Q: The target is a PTS EIIB type-3 domain-containing protein from Fusibacter.

Target sequence: MVKVVLMLCTGGLSSQRFLKSVSDAAEEEGFKVQIDYGAVLYNPDSIQQYETLDYLFLYAPATEITKDALESTFLKINTIMISPQVRYIFASIKQISLDAKINCFVLEPETFAELAGKACFQIIK

Starting minibinder: GIRELVERARELFEEAEEYVDEDSEEYRELISLRKRFDASLNEVKKKGLMDEDVEDEEAKKDYLGLKLAFKDFIEEAQVLLDKVKAAN

The two are predicted to dock like this:
């Protein structure tokens, strides 16, 4: 079953660069991976579309994430990573994540800035 | 500080608005970017983080993260501005 990892962010280019570093680390270890925008969580076809992957890395603006949104996904989220830019949302997302048995952590600014995808992927595994 | 980054982002948004066609994909990108910028700005104001005299360690981490957010918005605004200028 595909492990879905959602990064909450400002929604822009820096997030895509960081997720590429994580995705590259996963591919180096032999996993089948893909990066996509978080909107695919709400597409009913996504289960079939991504079912052959080991990891699906998603990014979404923190402004789009509510408790109701997280409870309405067609794909089960395994992990939420919170980028440094939106760390202020951590307390609220952590509470939702505990109820849903979703792993939740805040990326350290250095990990994000240095594109330390290998270190990040070891936390996710 | 954040105040200067916010003003820089606003200047770029205003300039992009001068070039953008309201029927274009770039206009939708600008609206989306502005909404995300406004959300971060509202959080800065709500937490009183516009200026750098934050001493609480957790608030300092929030400040540094939001500072990065505004640097991101400046980068994205510059990319968008270059794109709309090229289309004209």
């Amino acid at each position: 079953m595909v492990k879905v990892v959602l990064m909450l962010c400002t929604g822009g280019l820096s997030s895509q660069r960081f997720l590429k570093s994580v995705s590259d680390a996963a591919e180096e270890e032999g996993f089948k991976v893909q990066i996509d925008y978080g909107a695919v969580l709400y597409n009913p076809d996504s289960i079939q579309q991504y079912e052959t992957l080991d990891y699906l890395f998603l990014y979404a603006p923190a402004t789009e994430i509510t408790k109701d949104a997280l409870e309405s996904t067609f794909l089960k989220i395994n992990t939420i990573m919170i980028s440094p830019q939106v760390r202020y949302i951590f307390a609220s997302i952590k509470q939702i994540s505990l109820d849903a048995k979703i792993n939740c952590f805040v990326l350290e600014p250095e990990t994000f800035a240095e594109l330390a995808g290998k270190a990040c992927f070891q936390i996710i595994k | 500080g954040i105040r200067e980054l916010v003003e820089r982002a606003r200047e770029l948004f205003e300039e992009a608005e001068e070039y953008v066609d309201e029927d274009s994909e770039e206009y939708r990108e600008l609206i989306s970017l502005r909404k995300r910028f406004d959300a971060s700005l509202n959080e800065v104001k709500k937490k009183g983080l516009m200026d750098e005299d934050v001493e609480d360690e957790e608030a300092k981490k929030d400040y540094l993260g939001l500072k990065l957010a505004f640097k991101d918005f400046i980068e994205e605004a510059q990319v968008l501005l270059d794109k709309v200028k090229a289309a004209n």

All structures and binding effects here are computed, not measured.

Q: What does R36Y/E43M/G65I do to the starting design?

A: Predicted binding is greatly reduced, and the binder has no reliable placement. Its Arg36, in helix 2, loses the group that hydrogen-bonds to the backbone of target Thr10. Ile65 may also crowd target Pro84 and Gln85, which the glycine only grazed. The start remains the baseline.

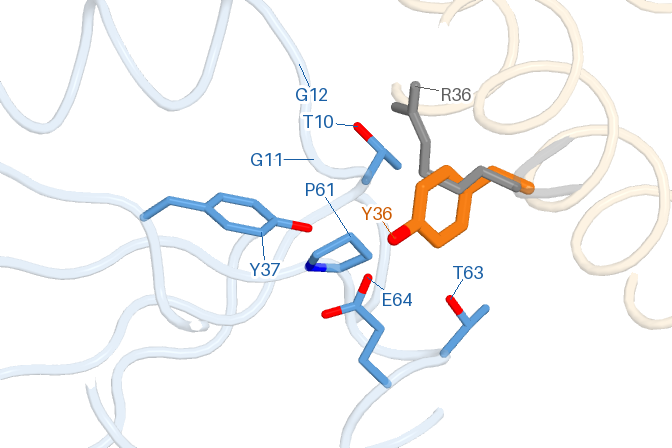
R36Y overlaid on the earlier pose near target Thr10 and Pro61, with the old side chain gray, the new one orange and target residues blue. In every panel, a dashed line is a polar contact in that particular model; the text goes by what most predictions agree on, which may be fewer bonds.

Q: And E43S/K61Y/D62Y?

A: This is a much poorer predicted binder, again without a dependable pose. In the baseline, Lys61 and Asp62 of helix 3 both meet target Arg87, the aspartate through a salt bridge. Tyrosine cannot supply that negative charge, which may contribute.

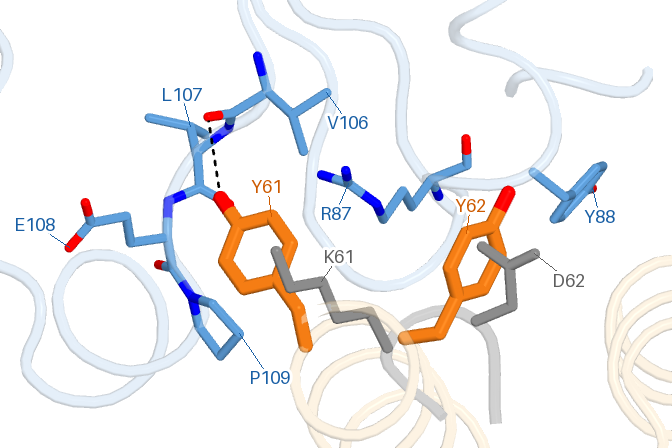
K61Y and D62Y near target Arg87 and Tyr88.

Q: How does E43K/K61Y/L68Y fare?

A: Predicted affinity is lower. Binder Lys43 still rests against target Tyr88, Tyr61 touches target Arg87 without lysine's like charge, and Tyr68 reaches target Phe112 as well as Gln85. These seemingly favorable contacts leave the decline unexplained.

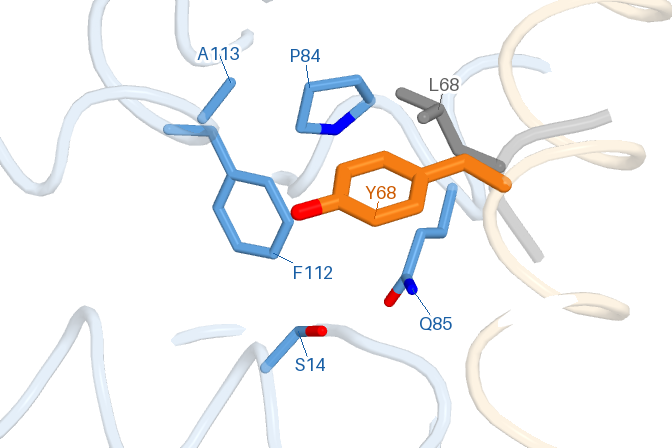
L68Y beside target Gln85 and Phe112.

Q: What about R36L/S40W/D62M?

A: The modelled interaction gets far weaker, leaving the pose uncertain. The binder's new side chains can form neither the hydrogen bond to target Thr10 nor the salt bridge to target Arg87. Tryptophan may also be too large where Ser40 only brushed target Tyr88.

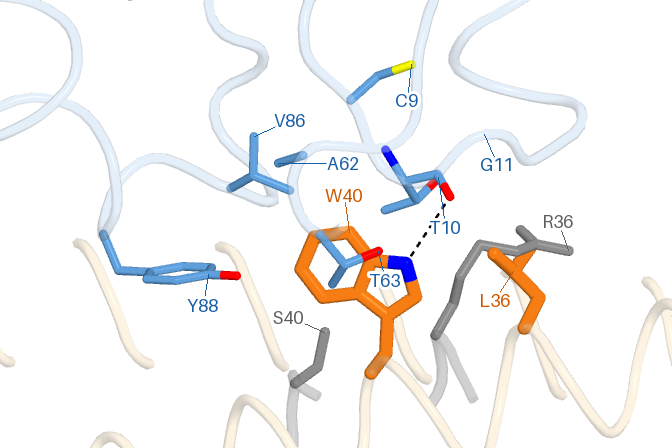
R36L and S40W near target Thr10, Thr63 and Tyr88.

Q: What comes of S40A/N42D/K61I?

A: It is expected to reduce affinity sharply. Binder position 40 loses its faint touch on target Tyr88, position 42 stays off the interface, and Ile61 still lies against target Arg87. Such small contact differences do not account for the drop.

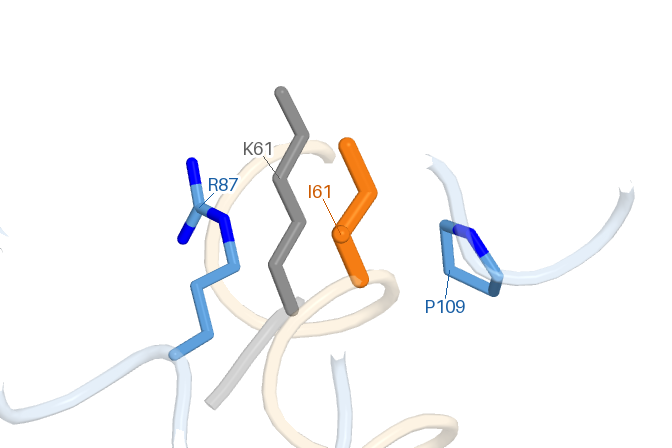
K61I beside target Arg87 and Pro109.

Q: And E43L/E58V/L68Q?

A: Predicted affinity is much lower, with no trustworthy pose. Valine cannot keep binder Glu58's salt bridge to target Arg87, a plausible cost. The binder's contacts with target Tyr88 and Gln85, at positions 43 and 68, are altered too, so the cause is not isolated.

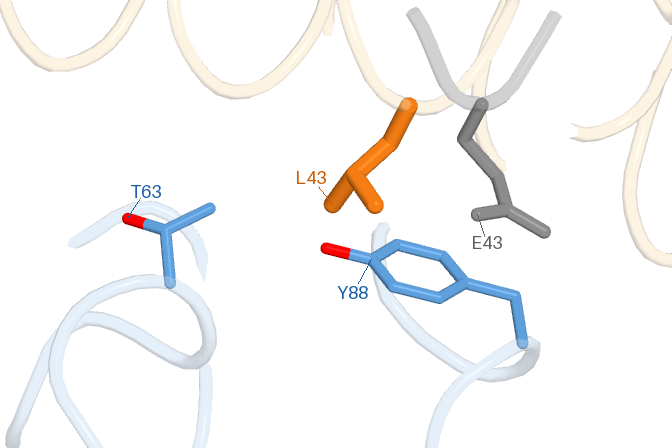
E43L near target Thr63 and Tyr88.

Q: What does K47R/A69G/E75S do?

A: Predicted binding is essentially unchanged, so the baseline stays. Binder Arg47 settles against target Tyr88, which lysine only skimmed, and Ala39 gains contact with target Thr63. Meanwhile Gly69 and Leu68 lose most or all contact with target Gln85, and Ser75 gives up a salt bridge to target Arg17. Gains and losses may cancel.

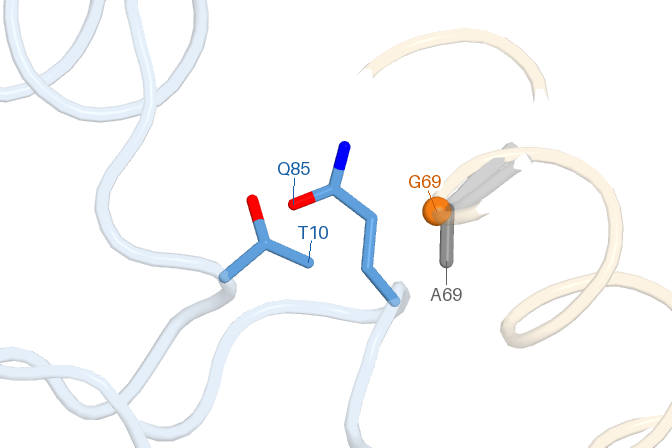
A69G near target Thr10 and Gln85.

Q: How about G65F/E76M/V79I?

A: The modelled interaction gets weaker. Binder Phe65 now lies against target Pro84, Gln85 and Pro109, and Met76 spreads from target Gly12 across Thr10 and Gly11. However, Lys61 no longer rests on target Arg87, and position 79 loses its light touch on target Leu13. The added bulk may shift the binder unfavorably.

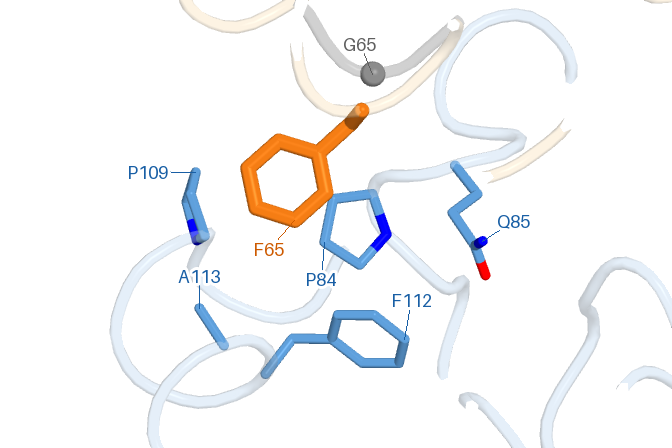
G65F among target Pro84, Gln85 and Pro109.

Q: And G65A/D72L/E75D?

A: Predicted binding falls steeply, and no clear pose emerges. Binder Asp72, in helix 3, hydrogen-bonds to target Ser14 and Gln85, which leucine's side chain cannot do. That seems likelier to matter than shortening Glu75, whose salt bridge was lost in the K47R/A69G/E75S trial without net harm.

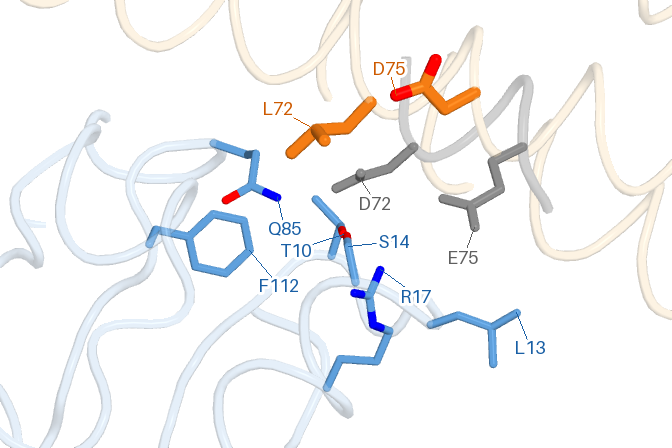
D72L and E75D near target Ser14, Arg17 and Gln85.

Q: What happens with E58P/D72N/E76L?

A: It is a far poorer predicted binder, with an unresolved placement. Proline removes the binder's salt bridge from position 58 to target Arg87 and may distort helix 3. Asn72 can still form hydrogen bonds but lacks the charge, while Leu76 replaces a glutamate lying against target Gly12. Any could contribute.

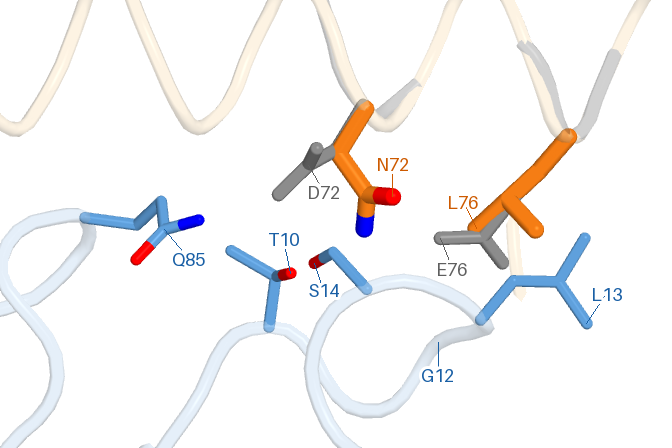
D72N and E76L overlaid on the earlier pose near target Gly12, Ser14 and Gln85.

Q: What about I2M/E43A/K47R?

A: Predicted affinity is higher, and this becomes the baseline. Binder Ala43 keeps the contact with target Tyr88, and Arg47 moves from grazing that ring to resting on it. A small neighbor may leave room for arginine's flat end group. Leu68 trades its nonpolar contact with target Gln85 for a backbone hydrogen bond, while position 2, in helix 1, stays off the interface.

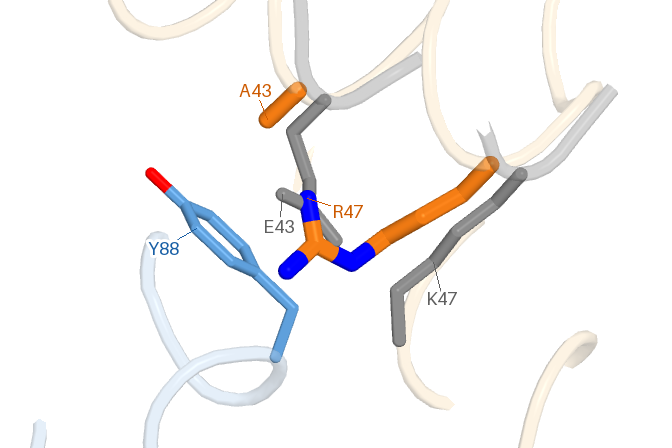
E43A and K47R beside target Tyr88.

Q: And K46E/D51G/Y63R on that baseline?

A: Predicted binding is improved, and all three changes carry forward. None of these binder positions makes a lasting target contact before or after, and Leu68's hydrogen bond to target Gln85 disappears. The contacts offer no explanation, though an effect on the binder's own fold is possible.

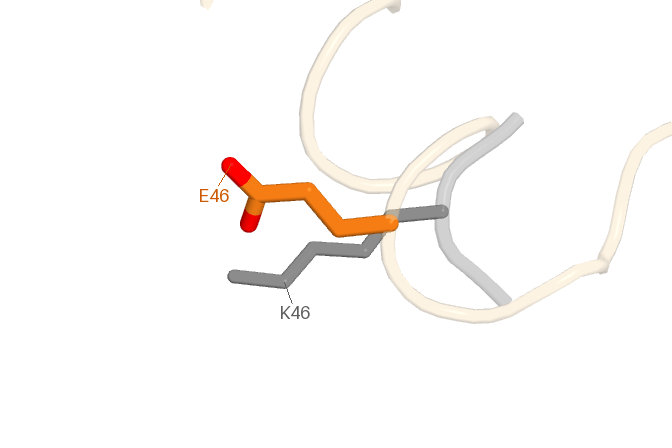
K46E, with no target residue near enough to be drawn.

Q: How does A43E/K61I/L68I turn out?

A: It is expected to reduce affinity, so the baseline holds. Binder Ile68 touches target Pro84, Gln85 and Phe112, where leucine only brushed Gln85, and positions 43 and 61 keep their partners, target Tyr88 and Arg87. Restoring Glu43 may undo an earlier gain, but K61I also appeared in a previous losing trial.

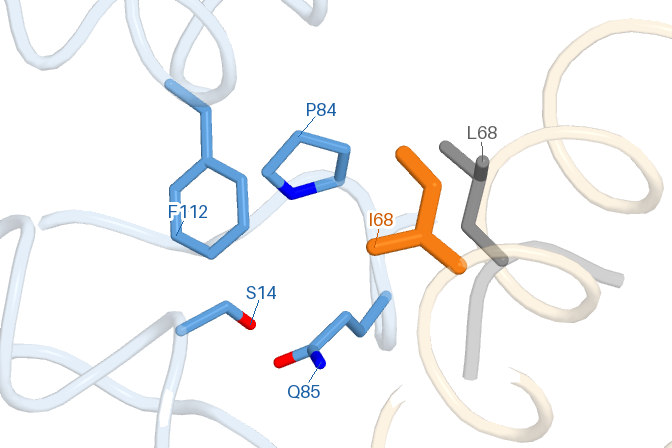
L68I near target Pro84, Gln85 and Phe112.

Q: And E58L/K61L/A69I?

A: The modelled interaction becomes much weaker, without a credible pose. Binder Glu58 holds target Arg87 by a salt bridge and a backbone hydrogen bond, and leucine has no charge to offer. Ile69 may also overfill the space where alanine meets target Gln85.

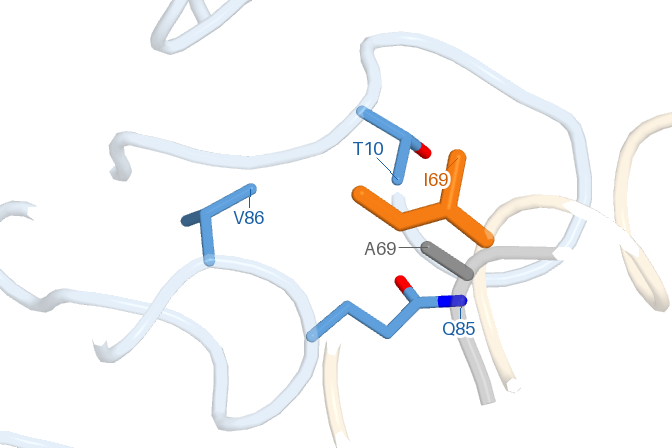
A69I near target Thr10, Gln85 and Val86.

Q: What does E29Q/E52D/D72E do?

A: This is a better predicted binder and the new baseline. Binder Glu72 keeps aspartate's hydrogen bonds to target Ser14 and Gln85 and adds bonds to the backbone of target Leu13 and Ser14, although Glu76 loses contact with Leu13. The extra methylene probably lets the carboxylate reach backbone NH groups at the start of that target helix. Positions 29 and 52 make no lasting contact, but an indirect contribution cannot be excluded.

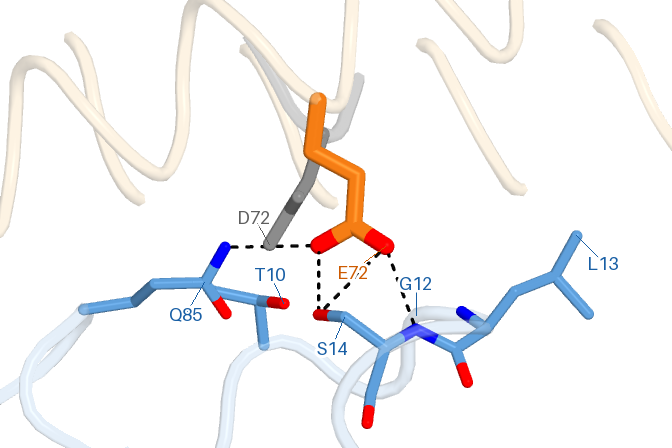
D72E beside target Leu13, Ser14 and Gln85.

Q: And A43M/K61E/A69V?

A: Predicted binding is greatly reduced and the pose becomes doubtful, so these changes are dropped. Binder Glu61 might seem a better partner than lysine for target Arg87, but Glu58 and Asp62 already supply negative charge there. Met43 and Val69 also enlarge two alanines lying against target Tyr88 and Gln85, so crowding is another possibility.

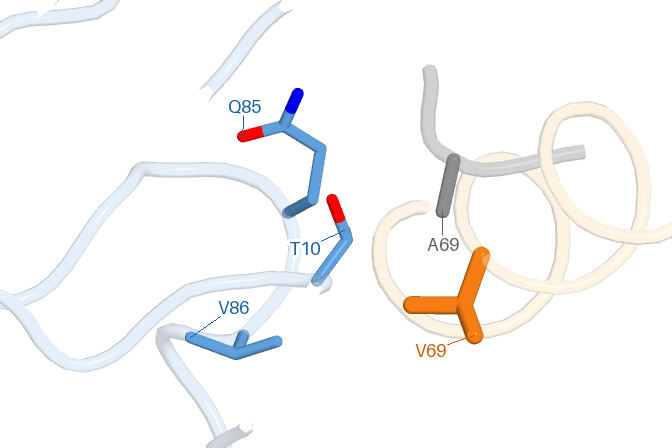
A69V near target Thr10, Gln85 and Val86.

Q: Which design is best overall?

A: The one combining I2M/E43A/K47R, K46E/D51G/Y63R and E29Q/E52D/D72E. Its predicted binding is far better than the start's, and its interface is modelled with confidence.

Final sequence: GMRELVERARELFEEAEEYVDEDSEEYRQLISLRKRFDASLNAVKERGLMGDDVEDEEAKKDRLGLKLAFKEFIEEAQVLLDKVKAAN

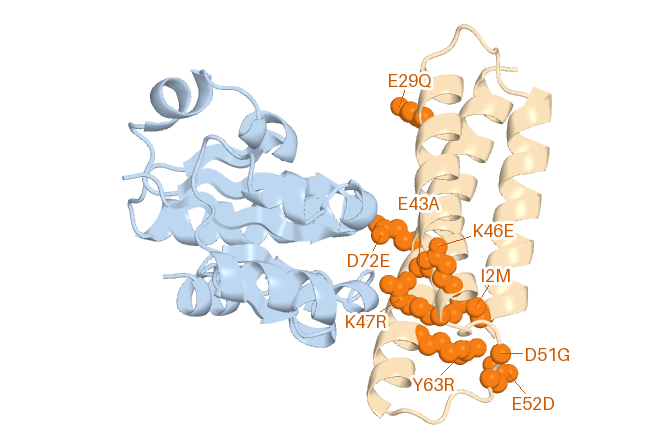
The final complex, with the target pale blue, the binder pale orange and side chains that differ from the start as orange spheres.

Q: What does this target want from a binder?

A: The predictions favor acidic side chains at binder positions 58 and 62 to pair with target Arg87, and glutamate at 72 to hydrogen-bond with target Leu13, Ser14 and Gln85. Target Tyr88 is best served here by a small Ala43, with Arg47 and Leu66 also against its ring. Binder Arg36 hydrogen-bonds to the backbone of target Thr10, and Phe73 adds nonpolar contact with the same residue.

They also favor keeping binder Lys61, despite the like charge on target Arg87, and small residues at 65 and 69, near target Gln85. They disfavor replacing Arg36 or the acids at 58, 62 and 72 with hydrophobic residues, and added bulk at 65 or 68 does not pay off even when it adds contacts. Every trial combines several changes, so each preference is an inference.